Swapping residues in a minibinder against a Corynebacterium Mrr domain protein

The target is a restriction endonuclease type IV Mrr domain-containing protein from Corynebacterium.

Target sequence: MKQRLLEMHQADNPQQRGRDFEDLIYDLFDLHDLNPERPYNLPGEQIDGFVQIDGFGFIVEVKWERERSGRDIADIFRAKIERRSRVTQGLLITQAGIASTTLDTYSVQSPFMVVTGMEIYSVLDGRTDLRRMLETKKDHLSQTGSCFYDYLKQH

Starting minibinder: GDAVAAEFRELMDIAYSPKNKPSRAEMRRIIARLQELFAMTSDVDTRENINYLMVVLRAFLRQ

Co-folded model of the target and the binder:
Amino acid sequence: MKQRLLEMHQADNPQQRGRDFEDLIYDLFDLHDLNPERPYNLPGEQIDGFVQIDGFGFIVEVKWERERSGRDIADIFRAKIERRSRVTQGLLITQAGIASTTLDTYSVQSPFMVVTGMEIYSVLDGRTDLRRMLETKKDHLSQTGSCFYDYLKQH
Amino acid sequence: GDAVAAEFRELMDIAYSPKNKPSRAEMRRIIARLQELFAMTSDVDTRENINYLMVVLRAFLRQ
């Protein structure tokens, strides 16, 4: 999986790279027995990806863009979460990371938590336990309302 | 600030070129320059971007 991620940086088709990155994320979740539900389409309906972490449900959004994820991406994702059950939260996986100004906006009462490309690379490199990272981020979201616990800085 | 971010983007485009992949010597030169750029800025986003590119380039060099 690490080699797949590294090669994506040199891909020449950004749309295909985004799909390949999403596939890698779900393959990683499957490998770690998180039993994710992949996104799919039905006539007139788009079904979001989903995962349970420590018994809490998260809709999943996976992004690979040139820029760090800004307010537009975060605000759209928040609106998507708000249309679901009040107990449903979001997991934003963003390869480029999240912009510092967006972190400031979602530093309290965030409905979602963030995982960065650097954190995914650390998991694939064997330096970070995926389940423990996700559980730690979930606890931090619940305790502080902040969207981002910088796992690599803290561990 | 803006000058550091602009140079970072040029280095990233060279490093990630799908057509003209950098040689090992070029990757080492890019890493050395990225270390200099890291010291020249206090911007959190730029520093995180520089760190990740260095991680990826070091991984390419280990292959």
């Amino acid at each position: 999986m690490k080699q797949r991620l590294l090669e994506m940086h040199q891909a020449d088709n950004p749309q295909q790279r985004g799909r390949d990155f999403e596939d890698l994320i779900y393959d990683l979740f499957d490998l770690h027995d998180l039993n994710p539900e992949r996104p799919y389409n039905l006539p007139g309906e788009q079904i979001d990806g989903f995962v349970q972490i420590d018994g809490f449900g998260f809709i999943v959004e996976v992004k690979w863009e040139r820029e760090r994820s800004g307010r537009d991406i975060a605000d759209i994702f928040r609106a998507k979460i708000e249309r679901r059950s009040r107990v449903t939260q979001g997991l934003l996986i963003t390869q480029a990371g999240i912009a510092s100004t967006t972190l400031d906006t979602y530093s309290v009462q965030s409905p979602f938590m963030v995982v960065t490309g650097m954190e995914i690379y650390s998991v694939l490199d064997g330096r970070t336990d995926l389940r423990r990272m996700l559980e730690t981020k979930k606890d931090h979201l619940s305790q502080t309302g902040s969207c981002f616990y910088d796992y690599l800085k803290q561990h | 600030g803006d000058a550091v971010a602009a140079e970072f983007r040029e280095l990233m485009d060279i490093a990630y070129s799908p057509k003209n992949k950098p040689s090992r010597a070029e990757m080492r030169r890019i890493i050395a320059r990225l270390q200099e750029l890291f010291a020249m800025t206090s911007d959190v986003d730029t520093r995180e971007n520089i760190n990740y590119l260095m991680v990826v380039l070091r991984a390419f060099l280990r292959q």

All structures and binding changes described here are computational predictions, and none has been confirmed by measurement.

The first trial swaps F to M at position 60, in the binder's third helix, and is predicted to be tolerated, ranking about level with the start. F60 rests against the target's L6 and Q10, while methionine keeps only the Q10 contact. A long, nonpolar side chain seems able to stand in for the ring. The starting design remains the current lead.

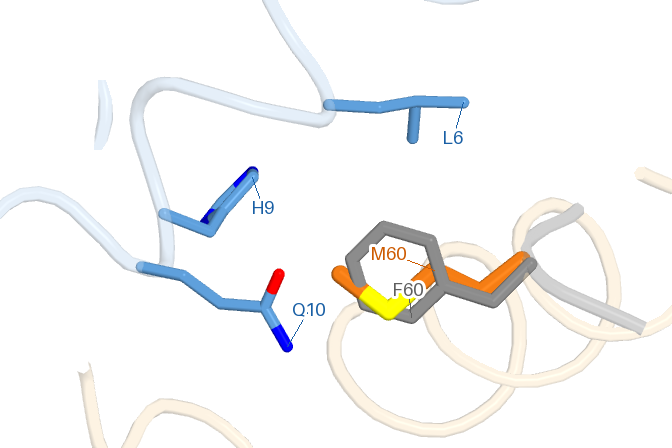
F to M at position 60 with target L6, H9 and Q10, showing the old side chain in gray, the new one in orange and target residues in blue. Dashes in these pictures mark polar contacts in a single prediction; a bond that most other predictions lack is treated as absent in the text.

Trial 2 changes E to Q at position 48, also in the third helix, and the modelled interface deteriorates sharply. E48 lies near the target's D150, so removing its negative charge might look helpful. Instead the binder adopts a different pose, with Q48 hydrogen bonding to target Y121. The charge may help select the original orientation, and E48 stays.

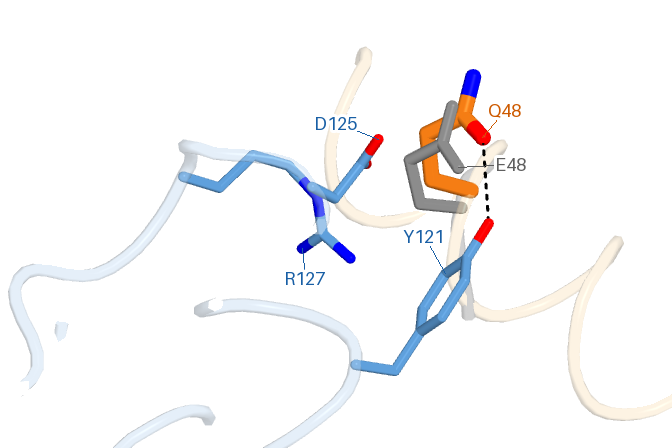
E to Q at position 48 with target Y121, D125 and R127, the old binder laid onto the new pose.

In trial 3, D to S at position 13 in the first helix ranks far lower. D13 forms a salt bridge with R66 in a target loop, and with serine the binder has no reliably predicted placement. Serine is polar but uncharged, so the likely problem is the loss of a negative partner for that arginine.

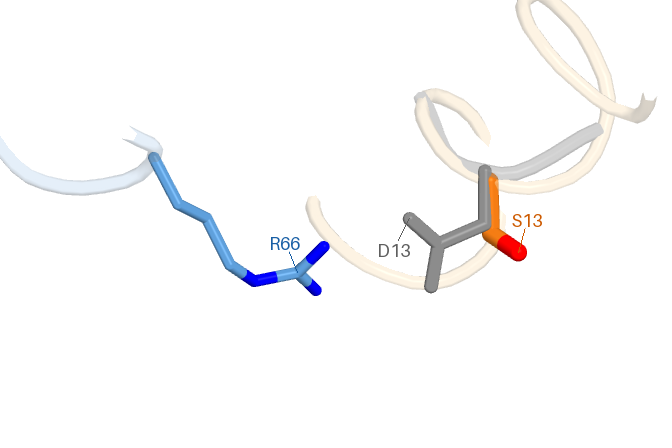
D to S at position 13 with target R66, the variant laid onto the earlier design's pose.

Trial 4 swaps R to E at position 62, near the end of the third helix, and predicted affinity increases. R62 only grazes the target's Y121, and E62 has no consistent partner, so direct contacts do not explain the gain. Reversing the charge could have a longer-range effect, though that is speculation. The design with E62 becomes the current lead.

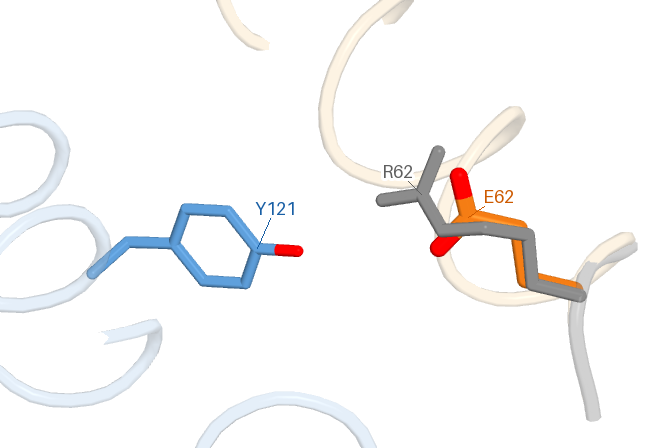
R to E at position 62 with target Y121.

Next, trial 5 changes Q to E at position 63, the binder's last residue, and is predicted to be damaging. Q63 hydrogen bonds to the target's Q3. E63 instead forms a salt bridge with target R66, in a different pose. An extra negative charge here may draw the binder toward a competing arrangement, so a new salt bridge is not automatically a gain. The current lead keeps Q63.

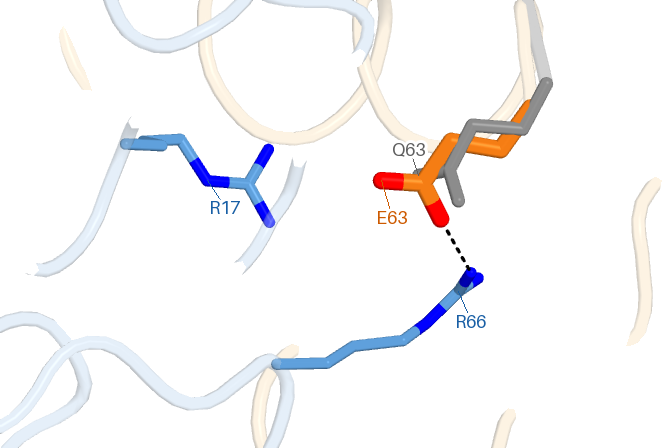
Q to E at position 63 with target R17 and R66, the old binder laid onto the new pose.

With Y to R at position 52 in trial 6, predicted affinity decreases steeply. From the third helix, Y52 hydrogen bonds to target H9 and Q95 and lies against H9, G117 and M118. Arginine touches A96 and M118 but makes neither hydrogen bond. Binder V56 picks up target Y121, while V55 loses it and binder N49 loses its hydrogen bond to target R68. This site appears to suit a flat ring tipped with a hydroxyl, which a flexible, charged chain imitates poorly. Y52 stays.

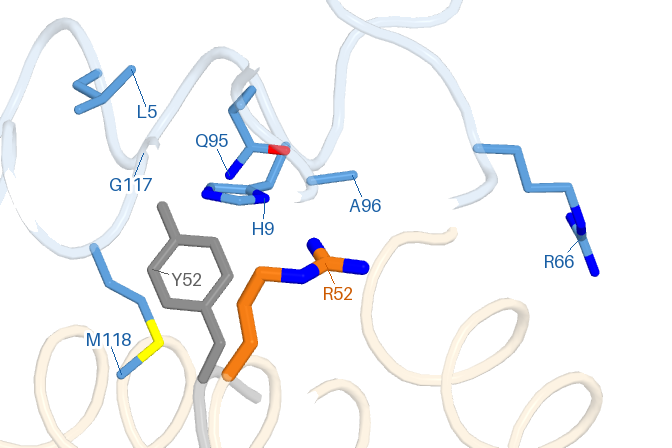
Y to R at position 52 with target L5, H9, R66, Q95, A96, G117 and M118.

Trial 7 makes the E to Q swap at position 48 again, now with E62 present, and it ranks far lower than the current lead. Here E48 only brushes the target's R68, whereas Q48 presses against it and adds a hydrogen bond. Meanwhile binder V55 loses contact with target M118. The local contacts hardly account for so large a drop, but the result in both backgrounds suggests that the negative charge matters.

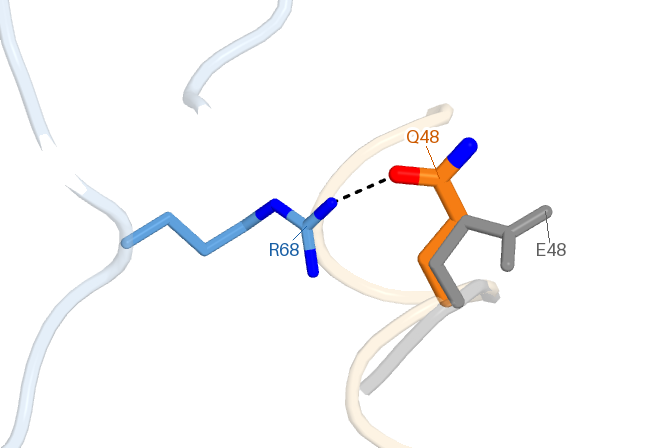
E to Q at position 48 with target R68.

In trial 8, Q to H at position 63 is predicted to be tolerated, with little change in rank. The hydrogen bond to target Q3 gives way to a glancing contact. That bond therefore looks dispensable, and glutamate's problem at this position was more likely its charge. The current lead is unchanged.

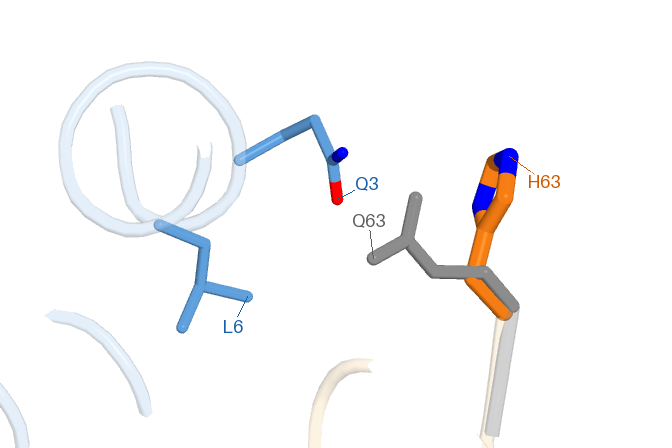
Q to H at position 63 with target Q3 and L6.

Trial 9 swaps Y to V at position 16, in the first helix, and is predicted to be severely damaging. Y16 both leans on the target's H9 and hydrogen bonds to it. With valine, the prediction cannot settle on a pose. A short, branched side chain offers neither the ring's broad surface nor its hydroxyl, and this part of the interface probably needs at least one of them.

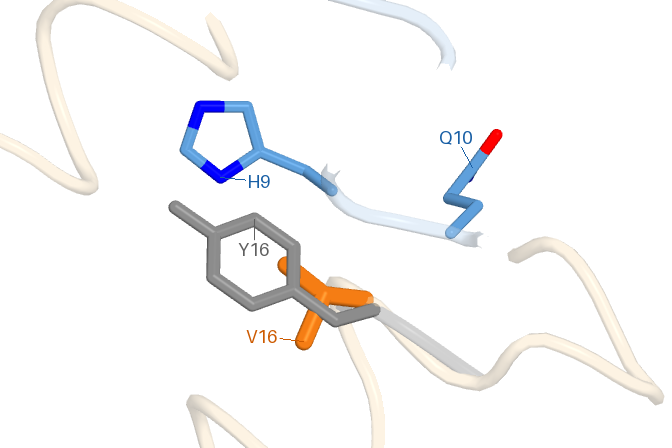
Y to V at position 16 with target H9 and Q10, the variant laid onto the earlier design's pose.

One residue back, trial 10 changes A to G at position 15, and the modelled interface deteriorates. Both residues make a backbone hydrogen bond to target Q10, although in the variant binder A59 no longer sits against target Y121. Glycine is more flexible and less suited to helices than alanine, so it may loosen this end of the first helix. A15 is retained.

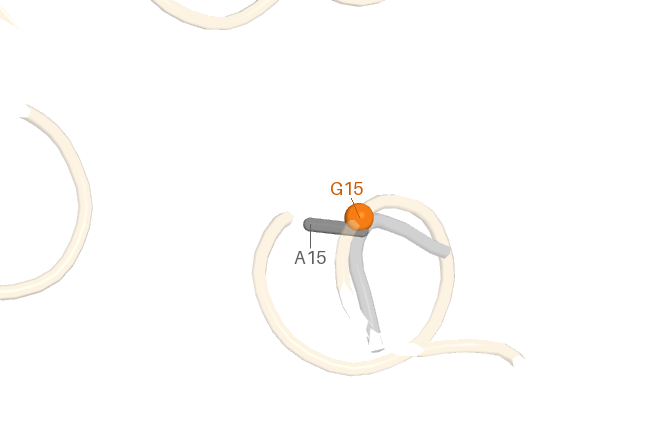
A to G at position 15, with no target residue close enough to be drawn.

For trial 11 the swap is Y to Q at position 16, and predicted affinity decreases greatly. The contacts with target H9 disappear, and in a different pose Q16 merely skims target E67, R68 and A96. Glutamine can form hydrogen bonds, yet it does not preserve the arrangement. Taken with valine, this suggests that tyrosine's size and aromatic shape matter here.

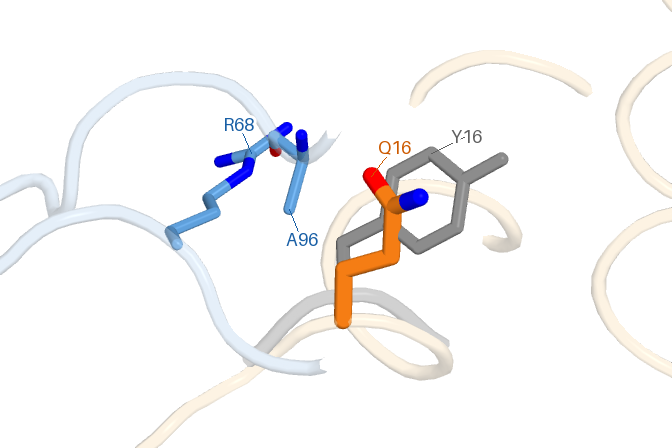
Y to Q at position 16 with target R68 and A96, the old binder laid onto the new pose.

Trial 12 puts in A to N at position 15, and the variant ranks far lower. Where A15 offers its backbone to target Q10, the asparagine version yields no dependable pose from which to read contacts. Like glycine, asparagine favors helices less than alanine does, and its extra bulk may also fit poorly. Both results point toward a role for A15 in holding the binder's local shape.

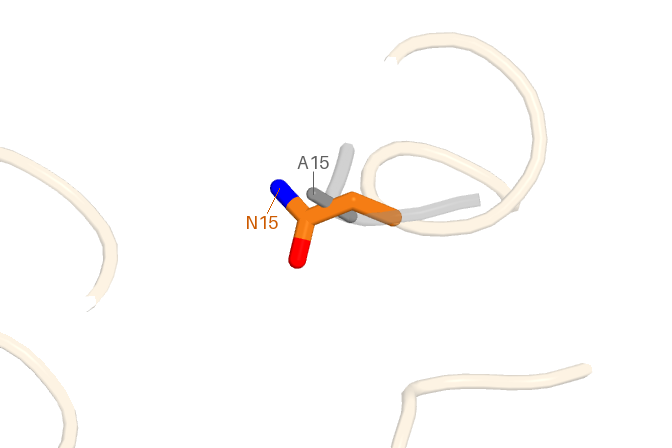
A to N at position 15, with no target residue close enough to be drawn.

In trial 13, A to G at position 59 in the third helix is predicted to be advantageous. A59 sits against the target's L6 and Y121, which glycine hardly reaches. However, binder V56 now meets L6, and binder E62 comes near the like charge of target D125. Removing the methyl group may let the helix settle closer, outweighing the contacts given up. G59 joins E62 in the current lead.

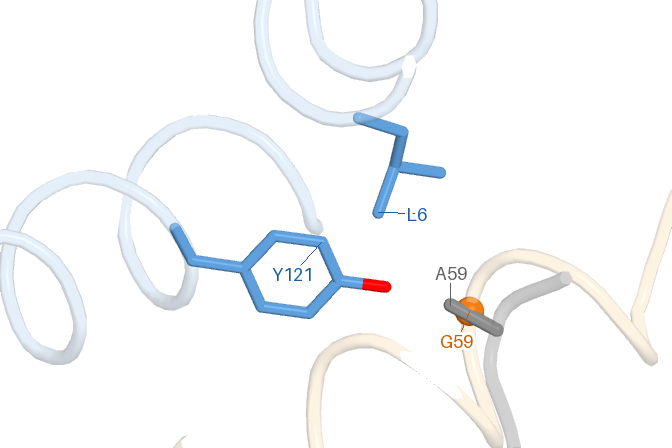
A to G at position 59 with target L6 and Y121.

Trial 14 changes F to N at position 60, and predicted affinity decreases. The ring's contacts with target L6 and Q10 are gone, and the binder takes another pose, with N60 against target R66. A small polar amide apparently cannot supply the nonpolar bulk that phenylalanine and methionine share. The current lead keeps F60.

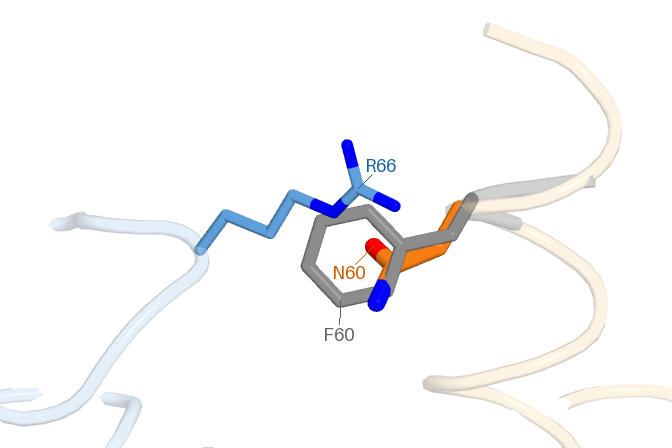
F to N at position 60 with target R66, the old binder laid onto the new pose.

With D to A at position 13 in trial 15, the modelled interface deteriorates badly. The salt bridge to target R66 vanishes, alanine finds no lasting partner, and the pose shifts. Binder M12 also comes off R66, and binder R9 loses its salt bridge with target E67. As with serine, an uncharged residue falls well short, suggesting that D13 anchors the first helix to this loop.

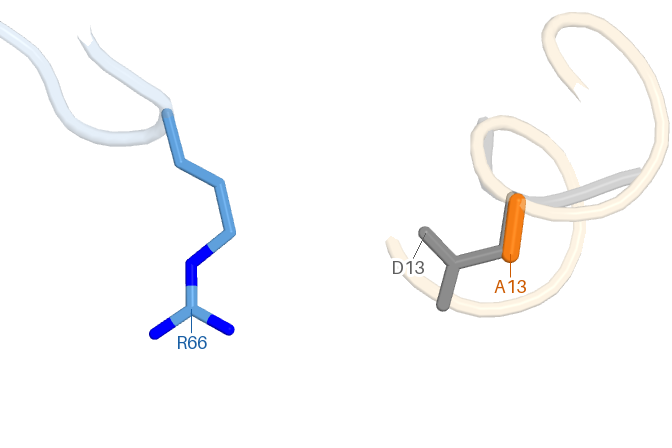
D to A at position 13 with target R66.

Trial 16 swaps F to T at position 60 and is predicted to be strongly damaging. Threonine holds neither target L6 nor Q10, and the pose shifts. The effects reach the first helix, where binder R9 loses target E67 and binder M12 loses target R66. Threonine, like asparagine, is probably too short and polar to keep this end of the binder seated.

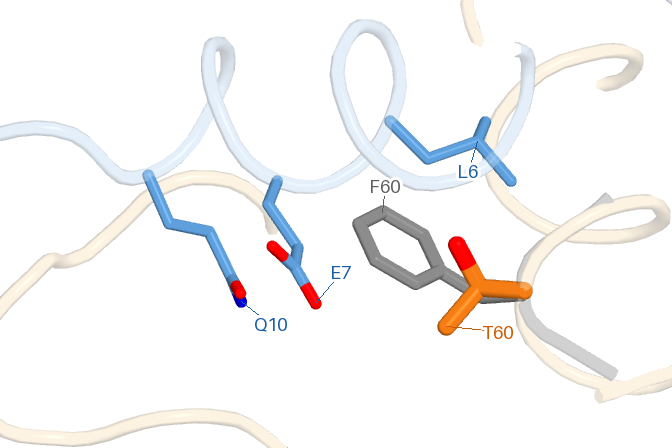
F to T at position 60 with target L6, E7 and Q10.

The best design overall comes from trial 13 and carries two swaps, R to E at position 62 and A to G at position 59. It ranks far higher than the start, with a confidently predicted interface.

Final minibinder: GDAVAAEFRELMDIAYSPKNKPSRAEMRRIIARLQELFAMTSDVDTRENINYLMVVLRGFLEQ

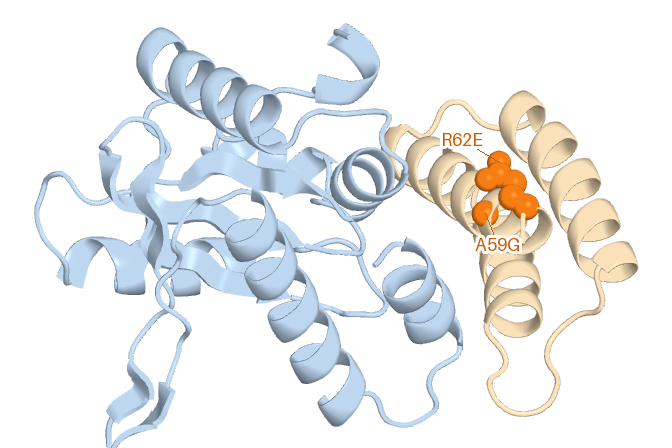
The final complex, with the target in pale blue, the binder in pale orange and side chains that differ from the start as orange spheres.

For this target, the predictions favor tyrosines at binder positions 16 and 52, both engaging target H9, and aspartate at 13 to pair with target R66. Position 60 prefers a large nonpolar side chain facing target L6 and Q10. Alanine is favored at 15, while glycine is favored over alanine at 59. Binder D45 and N49 also engage target R68, though neither was varied.

Glutamate is favored at binder positions 48 and 62. In the final model these form salt bridges with target K153 and K2 respectively, despite nearby like charges. Position 63 accepts glutamine or histidine. The predictions argue against neutralizing 13 or 48, replacing either tyrosine with a nonaromatic residue, putting glycine or asparagine at 15, using a small polar residue at 60, or adding a negative charge at 63.